Student: A methionine on one of the target's helices sits among several binder side chains. The target is a GIY-YIG domain-containing protein from the Asgard group, and the design is a helical minibinder.

Target sequence: MYFVYIIETEDGTYYTGMTNDLARRFQEHLSGNSKSAAYLKMHKPEYVVYMTECSTRADAMCLEQQLKKDYNLKMERIGPRRDIREVIDTELSYR

Starting binder: SPEEERERRVEAFIEFARRSSLELKDELDAKVASGEITEKQAHDIKMGYAKQLLETLEALEAAQ

The predicted pose of the binder on its target:
């Protein structure tokens, strides 16, 4: 199970990523430690604005690259803001 | 130590990058509101700046 996501930062930019463990990855991004994406150390994550499941790693990789490259596709997929901390809590509650 | 000094420089740069990115956002938001630029133009400017900041951070982290 792989997730593709878009995070909105406090300075109004967007970060696209993928993971097989949302709670772990989002906790890493919020921590700002060496496991966090370098981009998100400088651009503080605030909201998840898109999230979807992909059954295969290859499908997730393709979608991630499309969202990184295609502004119109990215804006089309962006939806309601969810506080990243609340998304983490929800994901941890499924465990 | 040299590693502690490098970490201090990296942390200072991260703080500068966060502050300057927020300032840029405020300026571009005003230009979009006035009609001087489009939202896509503002997005492209912000992402270009973010790319420059990332390249600088990676260079600082690689420095000995």
């Amino acid at each position: 199970m792989y997730f593709v996501y878009i995070i909105e930062t406090e300075d109004g930019t967007y970060y696209t990523g993928m993971t097989n463990d949302l709670a772990r990855r989002f906790q890493e991004h919020l921590s700002g430690n060496s496991k966090s994406a370098a981009y998100l150390k400088m651009h503080k994550p605030e909201y998840v604005v898109y999230m979807t499941e992909c059954s295969t790693r290859a499908d997730a990789m393709c979608l991630e690259q499309q969202l990184k490259k295609d502004y119109n596709l990215k804006m089309e997929r962006i939806g309601p803001r969810r506080d990243i901390r609340e998304v983490i809590d929800t994901e941890l509650s499924y465990r | 130590s040299p590693e502690e000094e490098r970490e201090r420089r990296v942390e200072a740069f991260i703080e500068f990058a966060r502050r300057s990115s927020l300032e840029l956002k405020d300026e571009l938001d005003a230009k979009v509101a006035s009609g001087e630029i489009t939202e896509k133009q503002a997005h492209d400017i912000k992402m270009g700046y973010a790319k420059q900041l990332l390249e600088t951070l990676e260079a600082l982290e690689a420095a000995q």

Tutor: That is the target's Met42. Every structure and effect we discuss is computed from a predicted complex, not measured.

Student: Does changing the binder's Glu61 to Asp leave affinity intact?

Tutor: Yes, predicted affinity is about the same, and Glu61 stays. On helix 2, it forms a salt bridge with target Lys41, while the shorter Asp has no lasting contact. That bridge seems to contribute little.

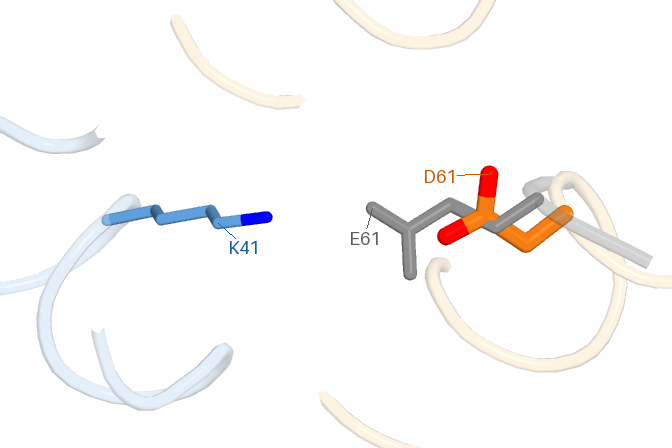
Glu61 to Asp beside target Lys41, with the old side chain gray, the new one orange and the target blue. Throughout, dashed lines are the polar contacts of just the one model drawn; some don't hold up in repeat predictions, and the text doesn't count them.

Student: Is Lys40 to Arg an upgrade?

Tutor: Yes, it's a predicted upgrade, and it is carried forward. Both side chains rest against target Tyr71 from helix 2. Arginine's flat guanidinium group may suit the aromatic ring better.

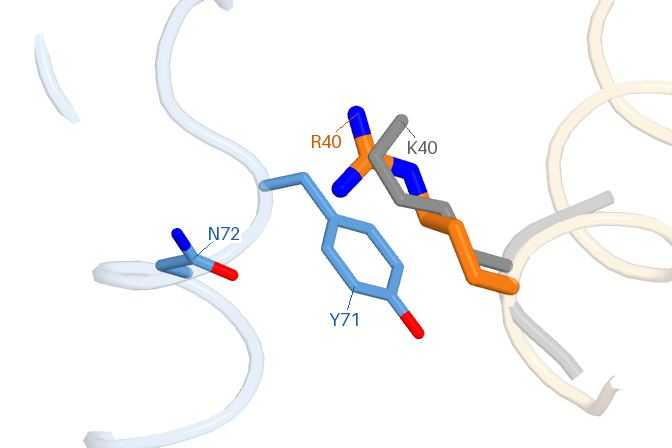
Lys40 to Arg, with target Tyr71 and Asn72.

Student: Does Ala50 to Met make a better or a worse binder?

Tutor: A far worse one, by prediction. Ala50, on helix 2, lies against target Tyr39 and His43, and with Met the binder cannot be placed reliably. There may be room only for a small side chain, though no new contacts are available to confirm it.

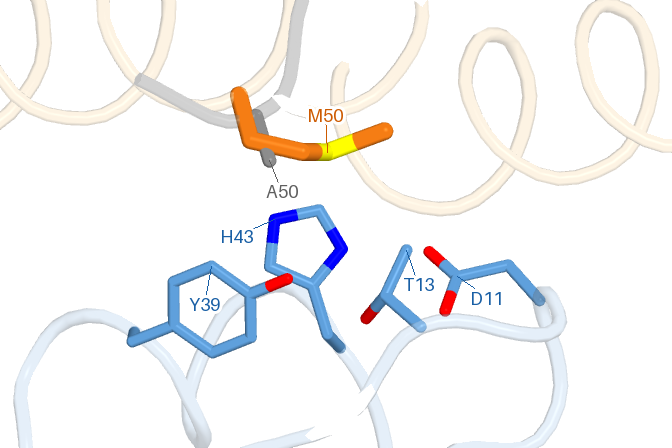
Ala50 to Met, with target Asp11, Thr13, Tyr39 and His43.

Student: Is complex formation favored or disfavored by Ala59 to Glu?

Tutor: Disfavored in the model, so Ala stays. Neither residue at this helix 2 position keeps in touch with the target, so the contacts don't explain the loss.

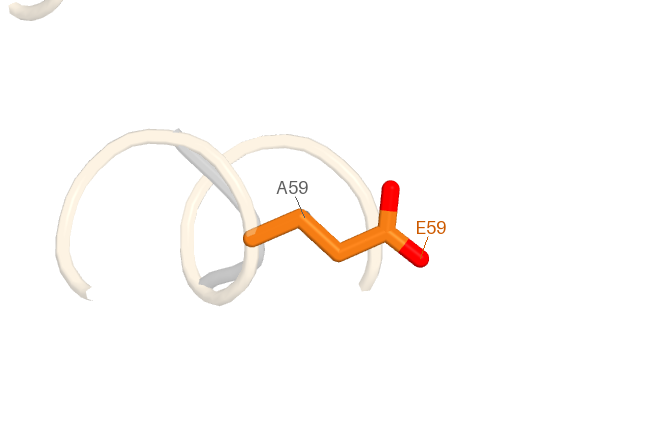
Ala59 to Glu, with no target residue close enough to draw.

Student: Does Glu23 to Ala leave affinity unchanged?

Tutor: No, predicted affinity actually increases, and Ala23 joins Arg40 in the best design so far. This helix 1 position has no steady contact before or after. Alanine favors helices, but that explanation is only a guess.

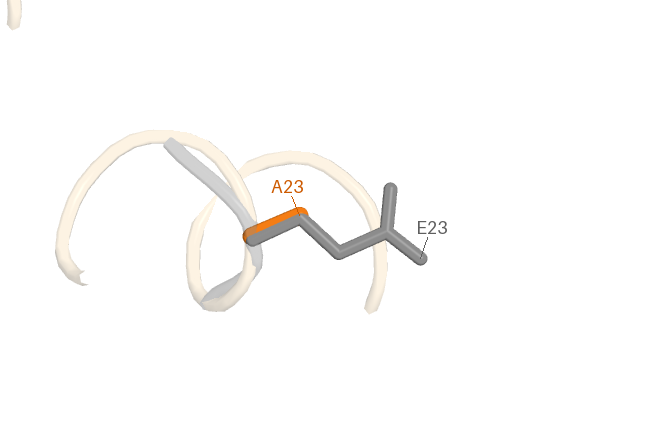
Glu23 to Ala, with no target residue near enough to show.

Student: Is Lys46 to His an upgrade over that design?

Tutor: Yes, a modelled upgrade, and it is kept too. From helix 2, Lys46 hydrogen bonds to the backbone of target Gly12. His bonds to the backbone of target Asp11 instead and nestles against Asp11 and Thr13, so a compact ring probably fits this stretch better. A close approach of like charges, binder Arg18 and target Lys44, also disappears.

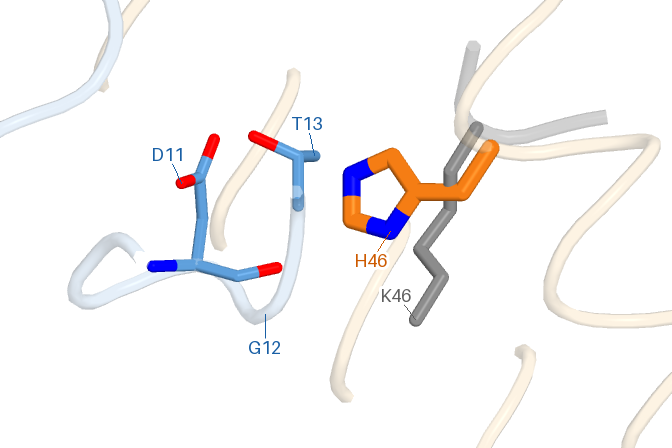
Lys46 to His, with target Asp11, Gly12 and Thr13.

Student: Is the binder better or worse with Ser21 to His?

Tutor: It is predicted to be far worse. In the best design so far, Ser21 on helix 1 touches target Asp11 and hydrogen bonds to it. The variant has no trustworthy bound arrangement, perhaps because a ring cannot fit where the small hydroxyl does.

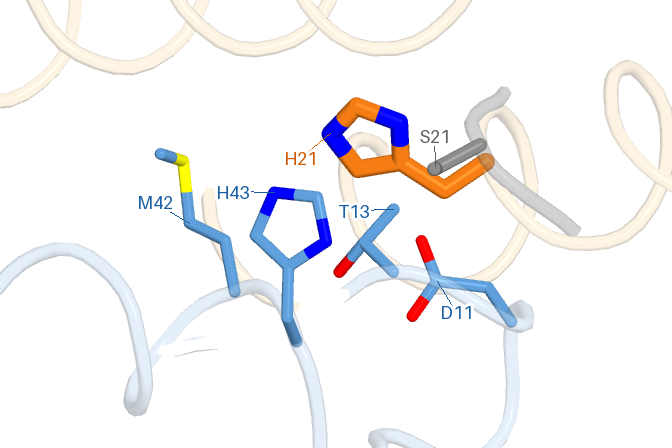
Ser21 to His, with target Asp11, Thr13, Met42 and His43.

Student: Does Ile14 to Arg favor or disfavor the complex?

Tutor: It disfavors it, in the prediction. Ile14, on helix 1, leans on target Lys41 and Met42, whereas Arg only hydrogen bonds to the Lys41 backbone. Binder Arg18 and Ala50 gain contacts, but Ala17, Leu22 and Lys25 lose theirs with target Met42, Glu10 and Asp11, respectively. The gains apparently don't repay the lost packing.

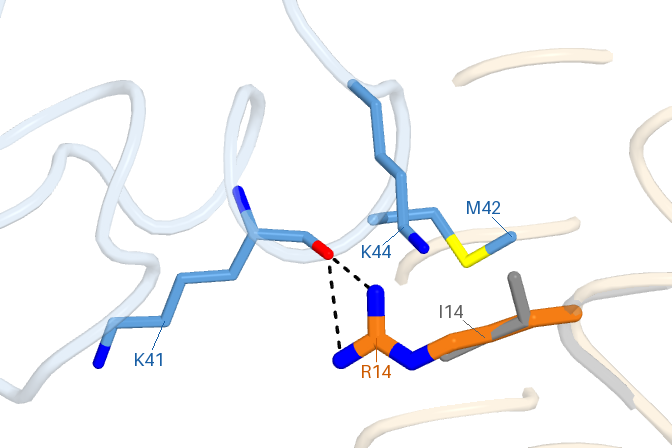
Ile14 to Arg, with the old binder laid onto the new pose, and target Lys41, Met42 and Lys44.

Student: Does affinity survive Leu54 to Gln?

Tutor: No, computed affinity drops sharply. Leu54 reaches from helix 2 to target Ala38, Tyr39 and Met42, while Gln retains only Tyr39. A polar amide is probably a poor match for this hydrophobic patch.

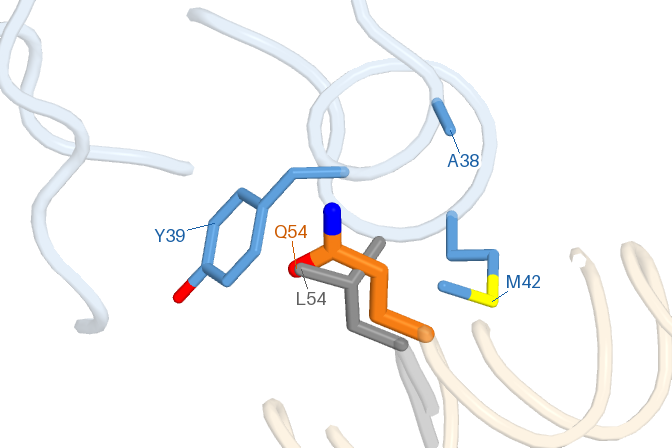
Leu54 to Gln, with target Ala38, Tyr39 and Met42.

Student: Is Ile14 to Gln an upgrade over the best design so far?

Tutor: No, it's a predicted downgrade. Gln still touches target Met42 but lets go of Lys41. Binder Glu61 also loses its salt bridge, while Arg18 picks up target Lys44. As with Arg, a polar side chain seems to replace isoleucine's packing poorly.

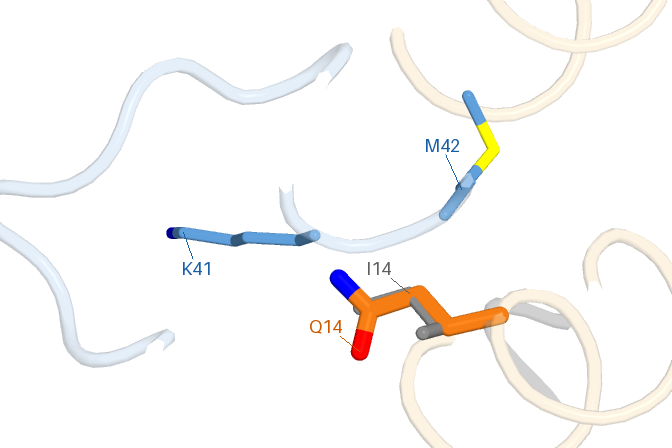
Ile14 to Gln, with target Lys41 and Met42.

Student: Does Ile14 to Tyr give a better or a worse binder?

Tutor: A much worse one, as modelled. Tyr keeps both target partners, Lys41 and Met42, but on helix 2, Leu54 loses target Tyr39, Leu57 loses target Ala38, and Glu61 loses its bridge. The bulky ring may hold that helix away from the target.

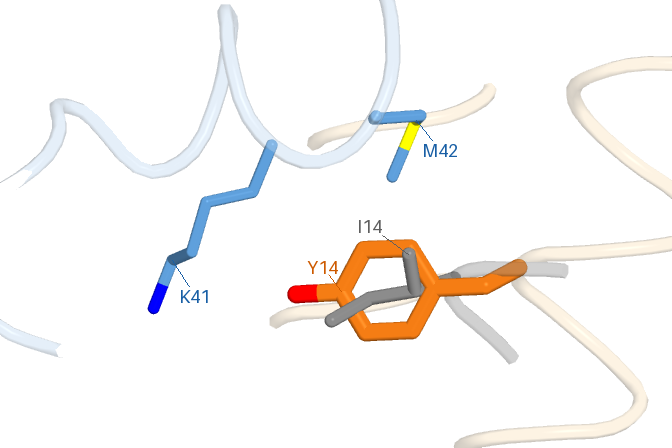
Ile14 to Tyr, with target Lys41 and Met42.

Student: Is complex formation favored or disfavored by His46 to Arg?

Tutor: Strongly disfavored, the prediction says. Arg keeps target Thr13 but loses both the hydrogen bond and the packing with Asp11. Binder Lys25 gains target Gly12, while binder His43 and Leu54 part from target Tyr14 and Tyr39. Like Lys, Arg may be too long to settle here.

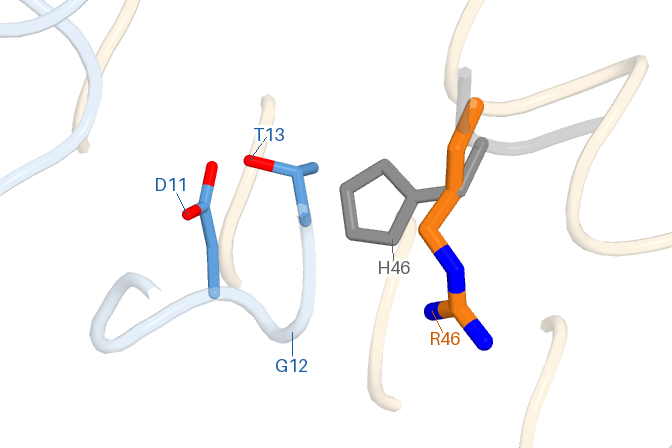
His46 to Arg, with target Asp11, Gly12 and Thr13.

Student: Does Arg40 to Val leave affinity intact?

Tutor: No, expected affinity drops. Val still meets target Tyr71, so the partner alone doesn't explain it. A short side chain plausibly covers less of the ring than Arg does.

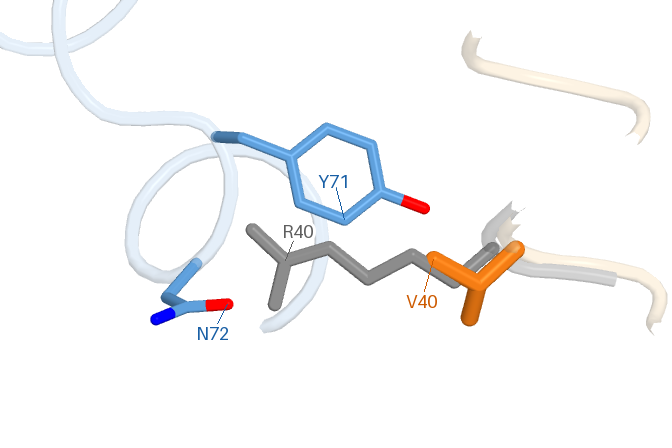
Arg40 to Val, with target Tyr71 and Asn72.

Student: Is Leu53 to Ile an upgrade?

Tutor: No, it's a computed downgrade. Both residues touch target Met42 from helix 2, and binder Lys25 even gains target Gly12, so the contacts give no clear reason. Isoleucine branches nearer the backbone, which may suit the helix or the packing less well.

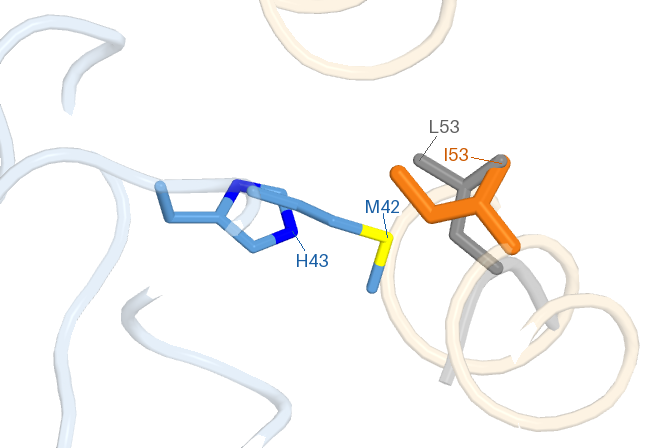
Leu53 to Ile, with target Met42 and His43.

Student: Would Lys25 to Tyr make the binder better or worse?

Tutor: Far worse, in the model. Lys25, on helix 1, lies against target Asp11. Tyr adds target Gly12, and binder Arg18 reaches Met42, but binder Phe13, His46 and Leu54 lose their packing with target Met42, Asp11 and Tyr39, respectively. The ring may shift the binder, and removing a positive charge near Asp11 could also hurt.

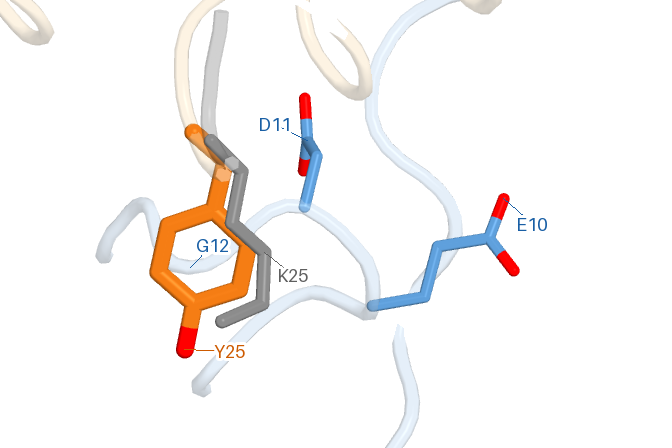
Lys25 to Tyr, with target Glu10, Asp11 and Gly12.

Student: Does Phe13 to Val favor or disfavor binding?

Tutor: Predicted binding is heavily disfavored. Phe13, on helix 1, touches target Met42 in the best design so far, while Val has no persistent contact, presumably because it is too short. Binder Arg18 gains contact with Met42, apparently without compensating.

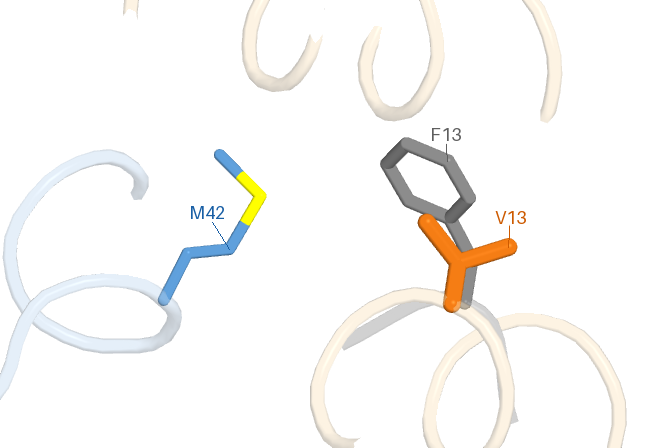
Phe13 to Val, with target Met42.

Student: Which design is best overall?

Tutor: The one with the substitutions Glu23 to Ala, Lys40 to Arg and Lys46 to His. It is predicted to bind far better than the start, and its interface is modelled with confidence.

Final binder: SPEEERERRVEAFIEFARRSSLALKDELDAKVASGEITERQAHDIHMGYAKQLLETLEALEAAQ

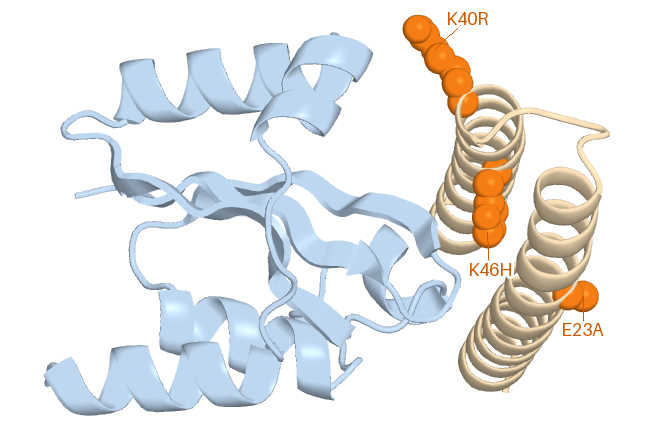
The final complex, with the target pale blue, the binder pale orange and the side chains that differ from the start as orange spheres.

Student: What does this target want from a binder?

Tutor: The predictions favor a closely fitted hydrophobic surface around target Met42, built from binder Phe13, Ile14, Ala17, Leu53, Leu54 and Leu57. Shape appears to matter as well as hydrophobicity, since Val at 13, Tyr at 14 and Ile at 53 all lose ground.

At the target's Asp11 loop, they favor a small hydrogen bonding Ser at binder position 21, Lys at 25 and a compact His at 46. Against target Tyr71, Arg at 40 does better than Lys or Val. Away from the contacts, they prefer Ala to Glu at 23 and 59, while the salt bridge from 61 looks dispensable.

They argue against polar replacements at 14 and 54, extra bulk at 21 and 50, Tyr at 25, and long, positively charged side chains at 46.